Substitutions in a minibinder against dTDP-4-dehydrorhamnose 3,5-epimerase

The binder covered a largely hydrophobic face of a β-sheet in dTDP-4-dehydrorhamnose 3,5-epimerase, along with an exposed strand edge and neighbouring loops. The 82-residue design laid a helix across the face and paired a strand with the edge. All structures and outcomes were computed predictions, and none was confirmed by experiment.

Target sequence: MLKGIKIKPLKRHFDERGSFTEIMRIDWKDILDEDGFVQANLSISYPGIIRAWHRHLRGQTDYFICLNGAIKICAYDDETKELDEIISTGEEPKIVKIPGHYWHGFKAIGDKPAWLLYFVNRLYDYQNPDEERRPWNDETIIPKLINGKKDDSRVNKPWNWLAPPHK

Starting binder sequence: SDDDASKLSKGQQAILLIITLLIAMANAGGDLPPGTELAVRIPKEEVTDEEWEEIKDFAKEKGLDEDFDDDSFLFRATAAFR

Every substitution was in the binder, and each variant was compared with its parent, the best design up to that point.

N27D and P33T altered helix residue Asn27, which grazed target Leu42 and Trp115, and loop residue Pro33, which grazed target Asn68. The variant scored level with the parent and was not kept. Asp27 still brushed Leu42 and Thr33 made no stable contact, suggesting that the original contacts contributed little.

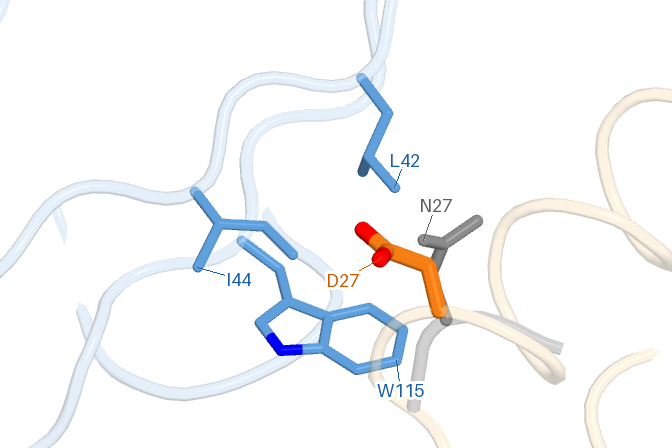
N27D beside target Leu42, Ile44 and Trp115, with the old side chain gray, the new one orange and target residues blue. Each close-up shows one of several predicted models, with close polar atoms joined by dashes; only those that persist from model to model count as bonds in the text.

A39G removed a methyl group that lay against target Phe20 and Glu22. Predicted affinity was essentially unchanged, and the parent stayed. Gly39 lost that packing but retained the backbone hydrogen bonds to target Thr21 and Ile23, which probably mattered more.

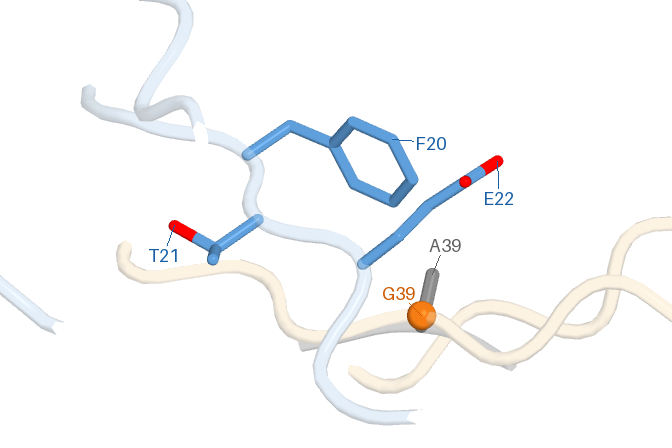
A39G with target Phe20, Thr21 and Glu22.

L21R and E37R introduced two arginines. Leu21 had lightly touched target Ile23, while Glu37 had rested on target Phe20 and formed backbone hydrogen bonds with Ser19 and Thr21. Predicted affinity fell, and the pair was dropped. The model found no reliable placement for the binder. Charge beside hydrophobic Ile23, or loss of an acid near target Arg17, could have been responsible.

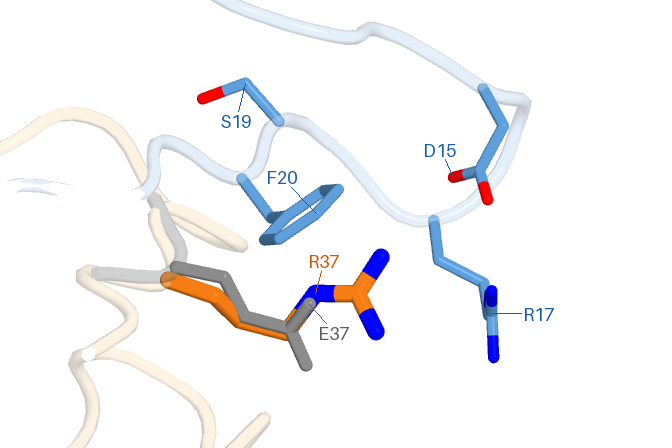
E37R with target Asp15, Arg17, Ser19 and Phe20.

A14S added a hydroxyl where Ala14 skimmed target Ile26, and E37K put lysine at the strand-pairing position over target Phe20. This variant scored below the parent and was set aside. Its binding mode was uncertain. Giving up the acid near Arg17 was again a possible cause, though Ser14 could not be excluded.

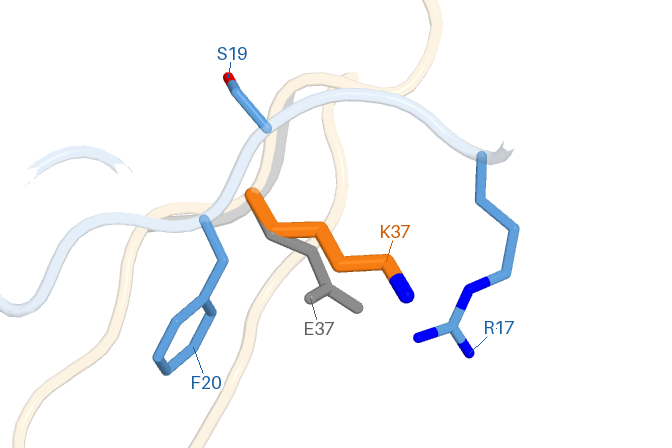
E37K with target Arg17, Ser19 and Phe20.

T20A shortened a helix residue that packed against target Ala40, Leu117 and Phe119. Predicted affinity rose, and the variant became the parent. Ala20 touched only Phe119, and binder Gln13 gained a hydrogen bond to the backbone of target Phe37. Removing a hydroxyl from a nonpolar patch, with a residue better suited to a helix, may have let the helix settle.

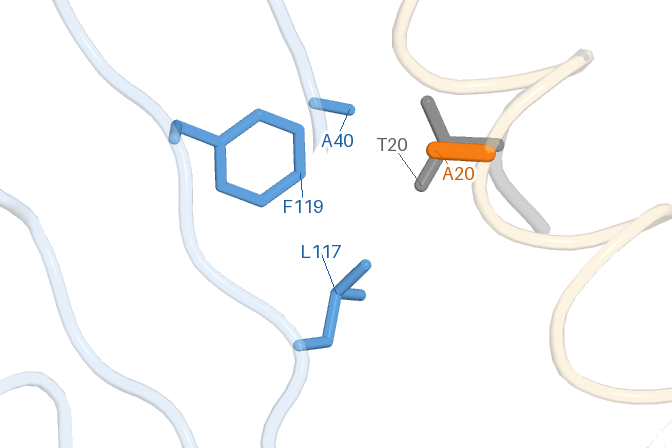
T20A with target Ala40, Leu117 and Phe119.

L38V shortened the strand side chain that contacted target Ile23 and Leu67. The variant scored far below the parent and was discarded. No dependable complex was predicted. Although valine suits strands, it probably lacked the reach to fill this hydrophobic space.

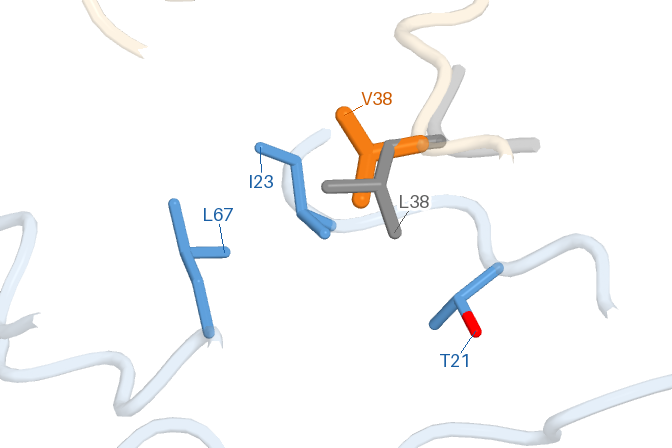
L38V with target Thr21, Ile23 and Leu67.

L17H was combined with V47L. Leu17 had nestled among target Met24, Arg25, Phe37 and Phe119, whereas Val47 only grazed target Ile26. Predicted affinity fell sharply, and neither was kept. The binder could not be placed with confidence. A polar ring in this mostly nonpolar pocket was the likelier cause, but the effects were not separated.

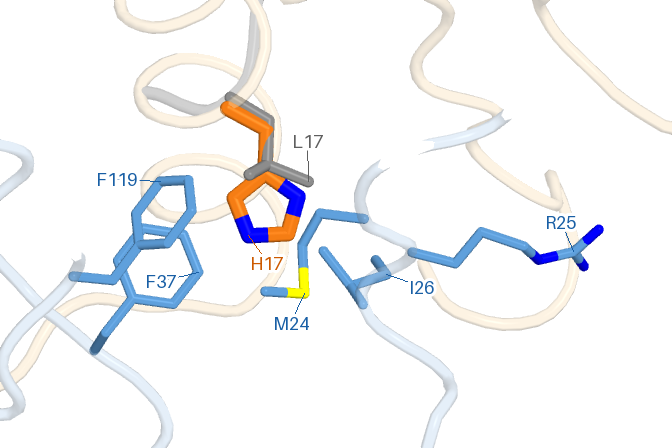
L17H with target Met24, Arg25, Ile26, Phe37 and Phe119.

L17Y alone replaced the same pocket leucine with tyrosine. It scored below the parent, which was retained. Tyr17 kept target Met24, Phe37 and Phe119 and exchanged Arg25 for Ile26, but binder Gln13 lost both its packing and its hydrogen bond with Phe37. The pocket appeared to fit leucine better than a rigid ring bearing polar atoms.

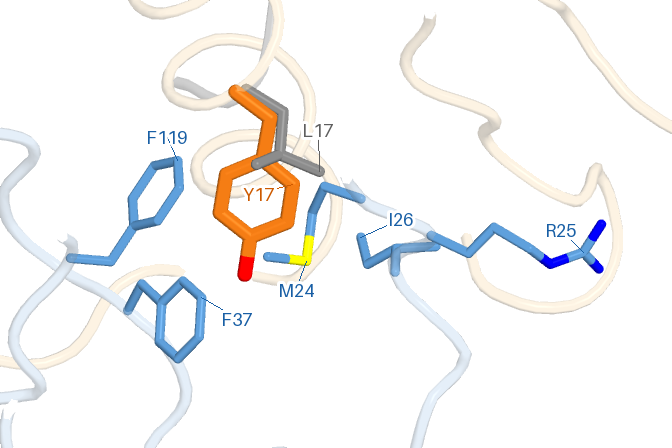
L17Y with target Met24, Arg25, Ile26, Phe37 and Phe119.

A39V and L74M changed two strand residues that both touched target Phe20. Predicted affinity declined, and the pair was not adopted. Val39 added packing on target Thr21 and Met74 stayed on Phe20, while binder Arg76 lost contact with that ring. Crowding by the branched valine was plausible, although the methionine might also have contributed.

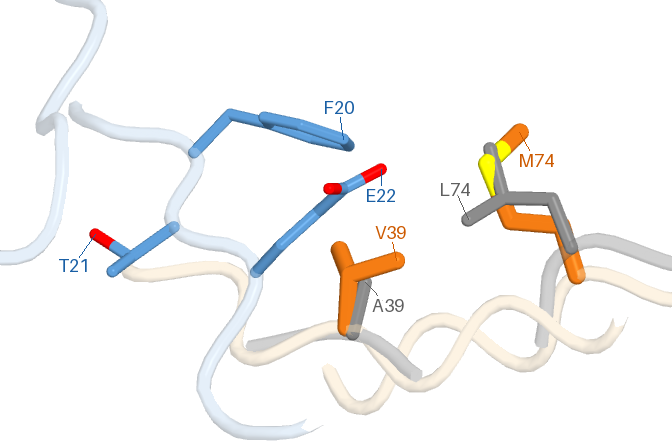
A39V and L74M with target Phe20, Thr21 and Glu22.

K7M replaced a loop lysine lying against target Asp35, and A39Y enlarged the alanine next to target Phe20 and Glu22. The result scored far below the parent and was dropped. With no credible arrangement predicted, the cause remained open: tyrosine may have obstructed strand pairing, and methionine removed a charge complementary to Asp35.

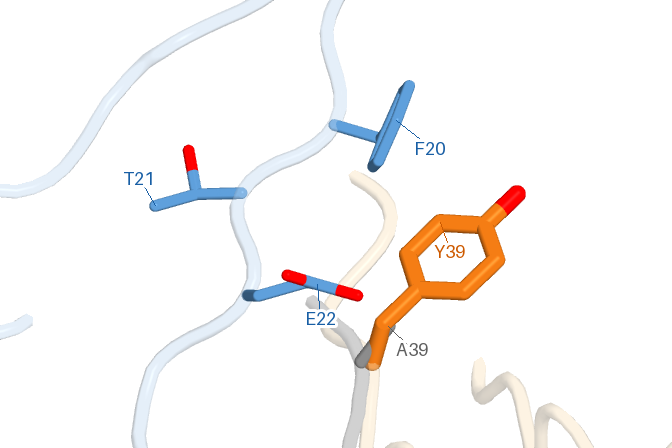
A39Y with target Phe20, Thr21 and Glu22.

L32I changed a loop residue resting on target Asn68, and E37F made the residue over target Phe20 aromatic. Predicted affinity fell steeply, so the parent stood. Both positions kept their contacts, and binder Gly35 gained a backbone hydrogen bond to target Ser19, so the contacts did not explain the decline. Like the earlier variants at position 37, this one had lost the acid.

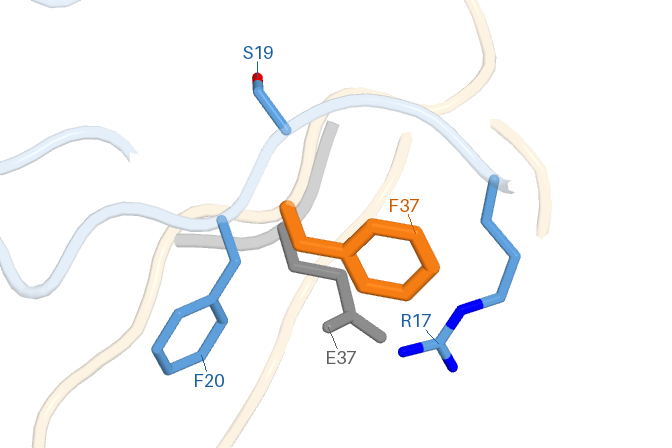
E37F with target Arg17, Ser19 and Phe20.

L16I altered a helix leucine that lay along target Phe37, Val38, Gln39 and Ala40, while A39F put a ring in place of the methyl beside target Phe20. The variant scored far below the parent and was rejected. Its position on the target was unresolved. Bulk at binder position 39 was again suspect, though β-branched isoleucine could also have disturbed the helix.

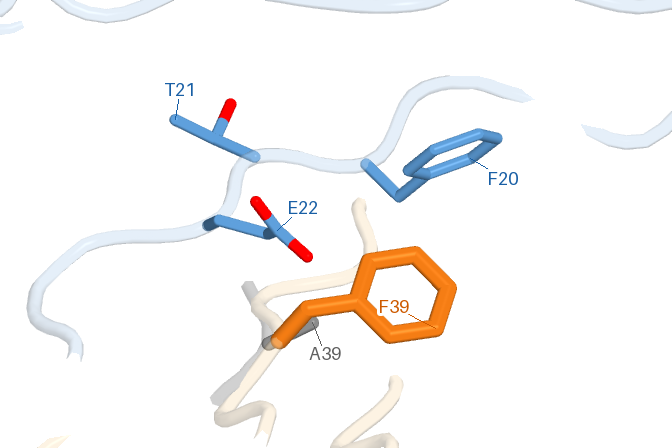
A39F with target Phe20, Thr21 and Glu22.

L16P and L17Y replaced the adjacent helix leucines that both contacted target Phe37. Predicted affinity dropped heavily, and neither was carried forward. No trustworthy complex emerged. Tyr17 had already been unfavorable alone, and proline, which cannot donate a backbone hydrogen bond, probably distorted the helix as well.

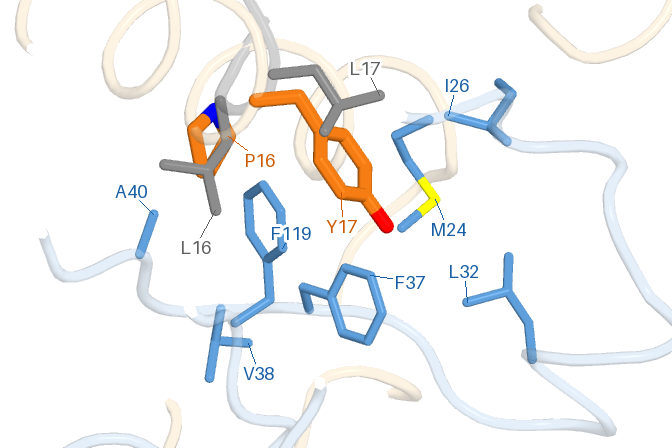
L16P and L17Y with target Met24, Ile26, Phe37, Val38, Ala40 and Phe119.

A24V and L32F enlarged Ala24, which scarcely reached target Leu42 and Leu67, and Leu32, which rested on target Asn68. The pair scored above the parent and replaced it. Val24 packed against target Leu42, Leu67, Trp115 and Leu117, and Phe32 added Leu67 and Trp115 to its Asn68 contact. Binder Gly35 bonded to the target Ser19 backbone, while binder Ala28 lost Trp115. Fuller coverage of this hydrophobic patch was the likely reason, with neither substitution tested alone.

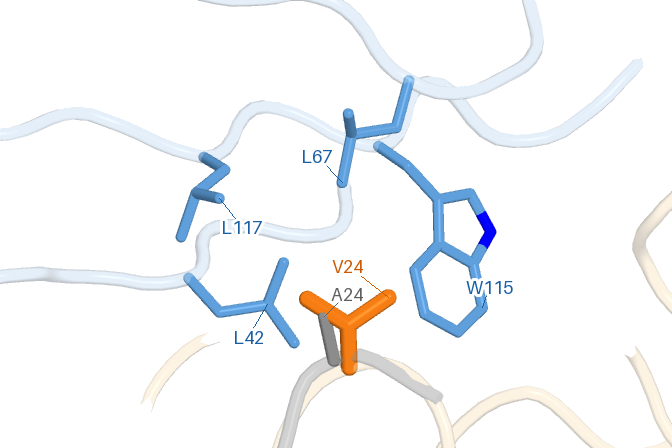
A24V with target Leu42, Leu67, Trp115 and Leu117.

S6L and T36N changed Ser6, which brushed target Val38 and Arg122, and Thr36, which brushed target Ser19. Predicted affinity rose, and both entered the parent. Leu6 packed on target Leu123, and Asn36 hydrogen-bonded to target Arg12 and Ser19. Binder Asp2 also formed a salt bridge with Arg122, against which binder Ala5 now packed. The gain could have come from either end of the interface, or both.

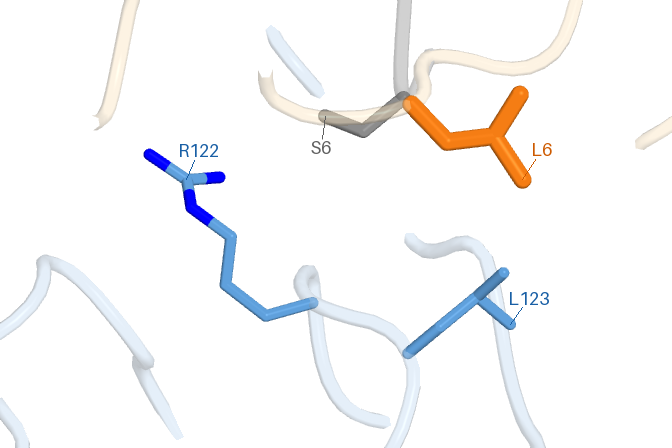
S6L with target Arg122 and Leu123.

Q13L replaced the glutamine that packed on target Phe37 and bonded to its backbone, and I23V trimmed a helix residue lying on target Leu42. The variant scored far below the parent and was not kept. Leu13 retained the packing but could not make the hydrogen bond, Val23 only grazed Leu42, and binder Asn36 lost its bond to target Arg12. Both substitutions removed an interaction, so either might have driven the decline.

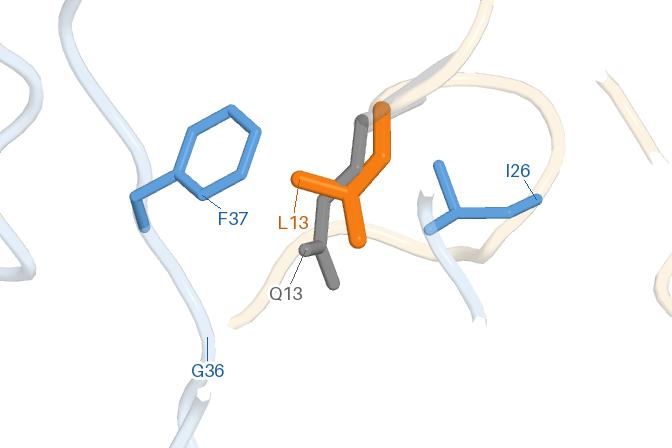
Q13L with target Ile26, Gly36 and Phe37.

The best design overall carried S6L, T20A, A24V, L32F and T36N. It scored far above the starting binder, and its interface was predicted with confidence.

Final binder sequence: SDDDALKLSKGQQAILLIIALLIVMANAGGDFPPGNELAVRIPKEEVTDEEWEEIKDFAKEKGLDEDFDDDSFLFRATAAFR

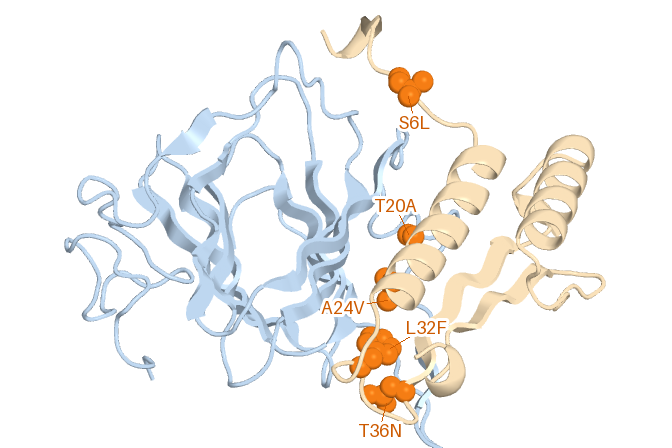
The final complex, with the target pale blue, the binder pale orange and side chains differing from the start as orange spheres.

The predictions favored nonpolar side chains sized to each part of the sheet. Single substitutions supported binder Leu17 in the pocket at target Phe37 and Phe119, Ala20 over Phe119, and Leu38 against target Ile23 and Leu67. Paired substitutions pointed, less firmly, to binder Val24 and Phe32 around target Leu67, Leu6 on target Leu123, and keeping binder Leu16 and Ile23.

Polar recognition rested on backbone pairing with target Ser19, Thr21 and Ile23. Along that edge, the predictions favored Asn36, Glu37 and alanine or glycine at binder position 39, while in the helix they favored Gln13 bonding to the target Phe37 backbone. They disfavored rings at binder position 17 and shortening Leu38. Variants with proline at 16, a basic or aromatic residue at 37, or anything larger than alanine at 39 also scored below their parents, though always alongside a second substitution.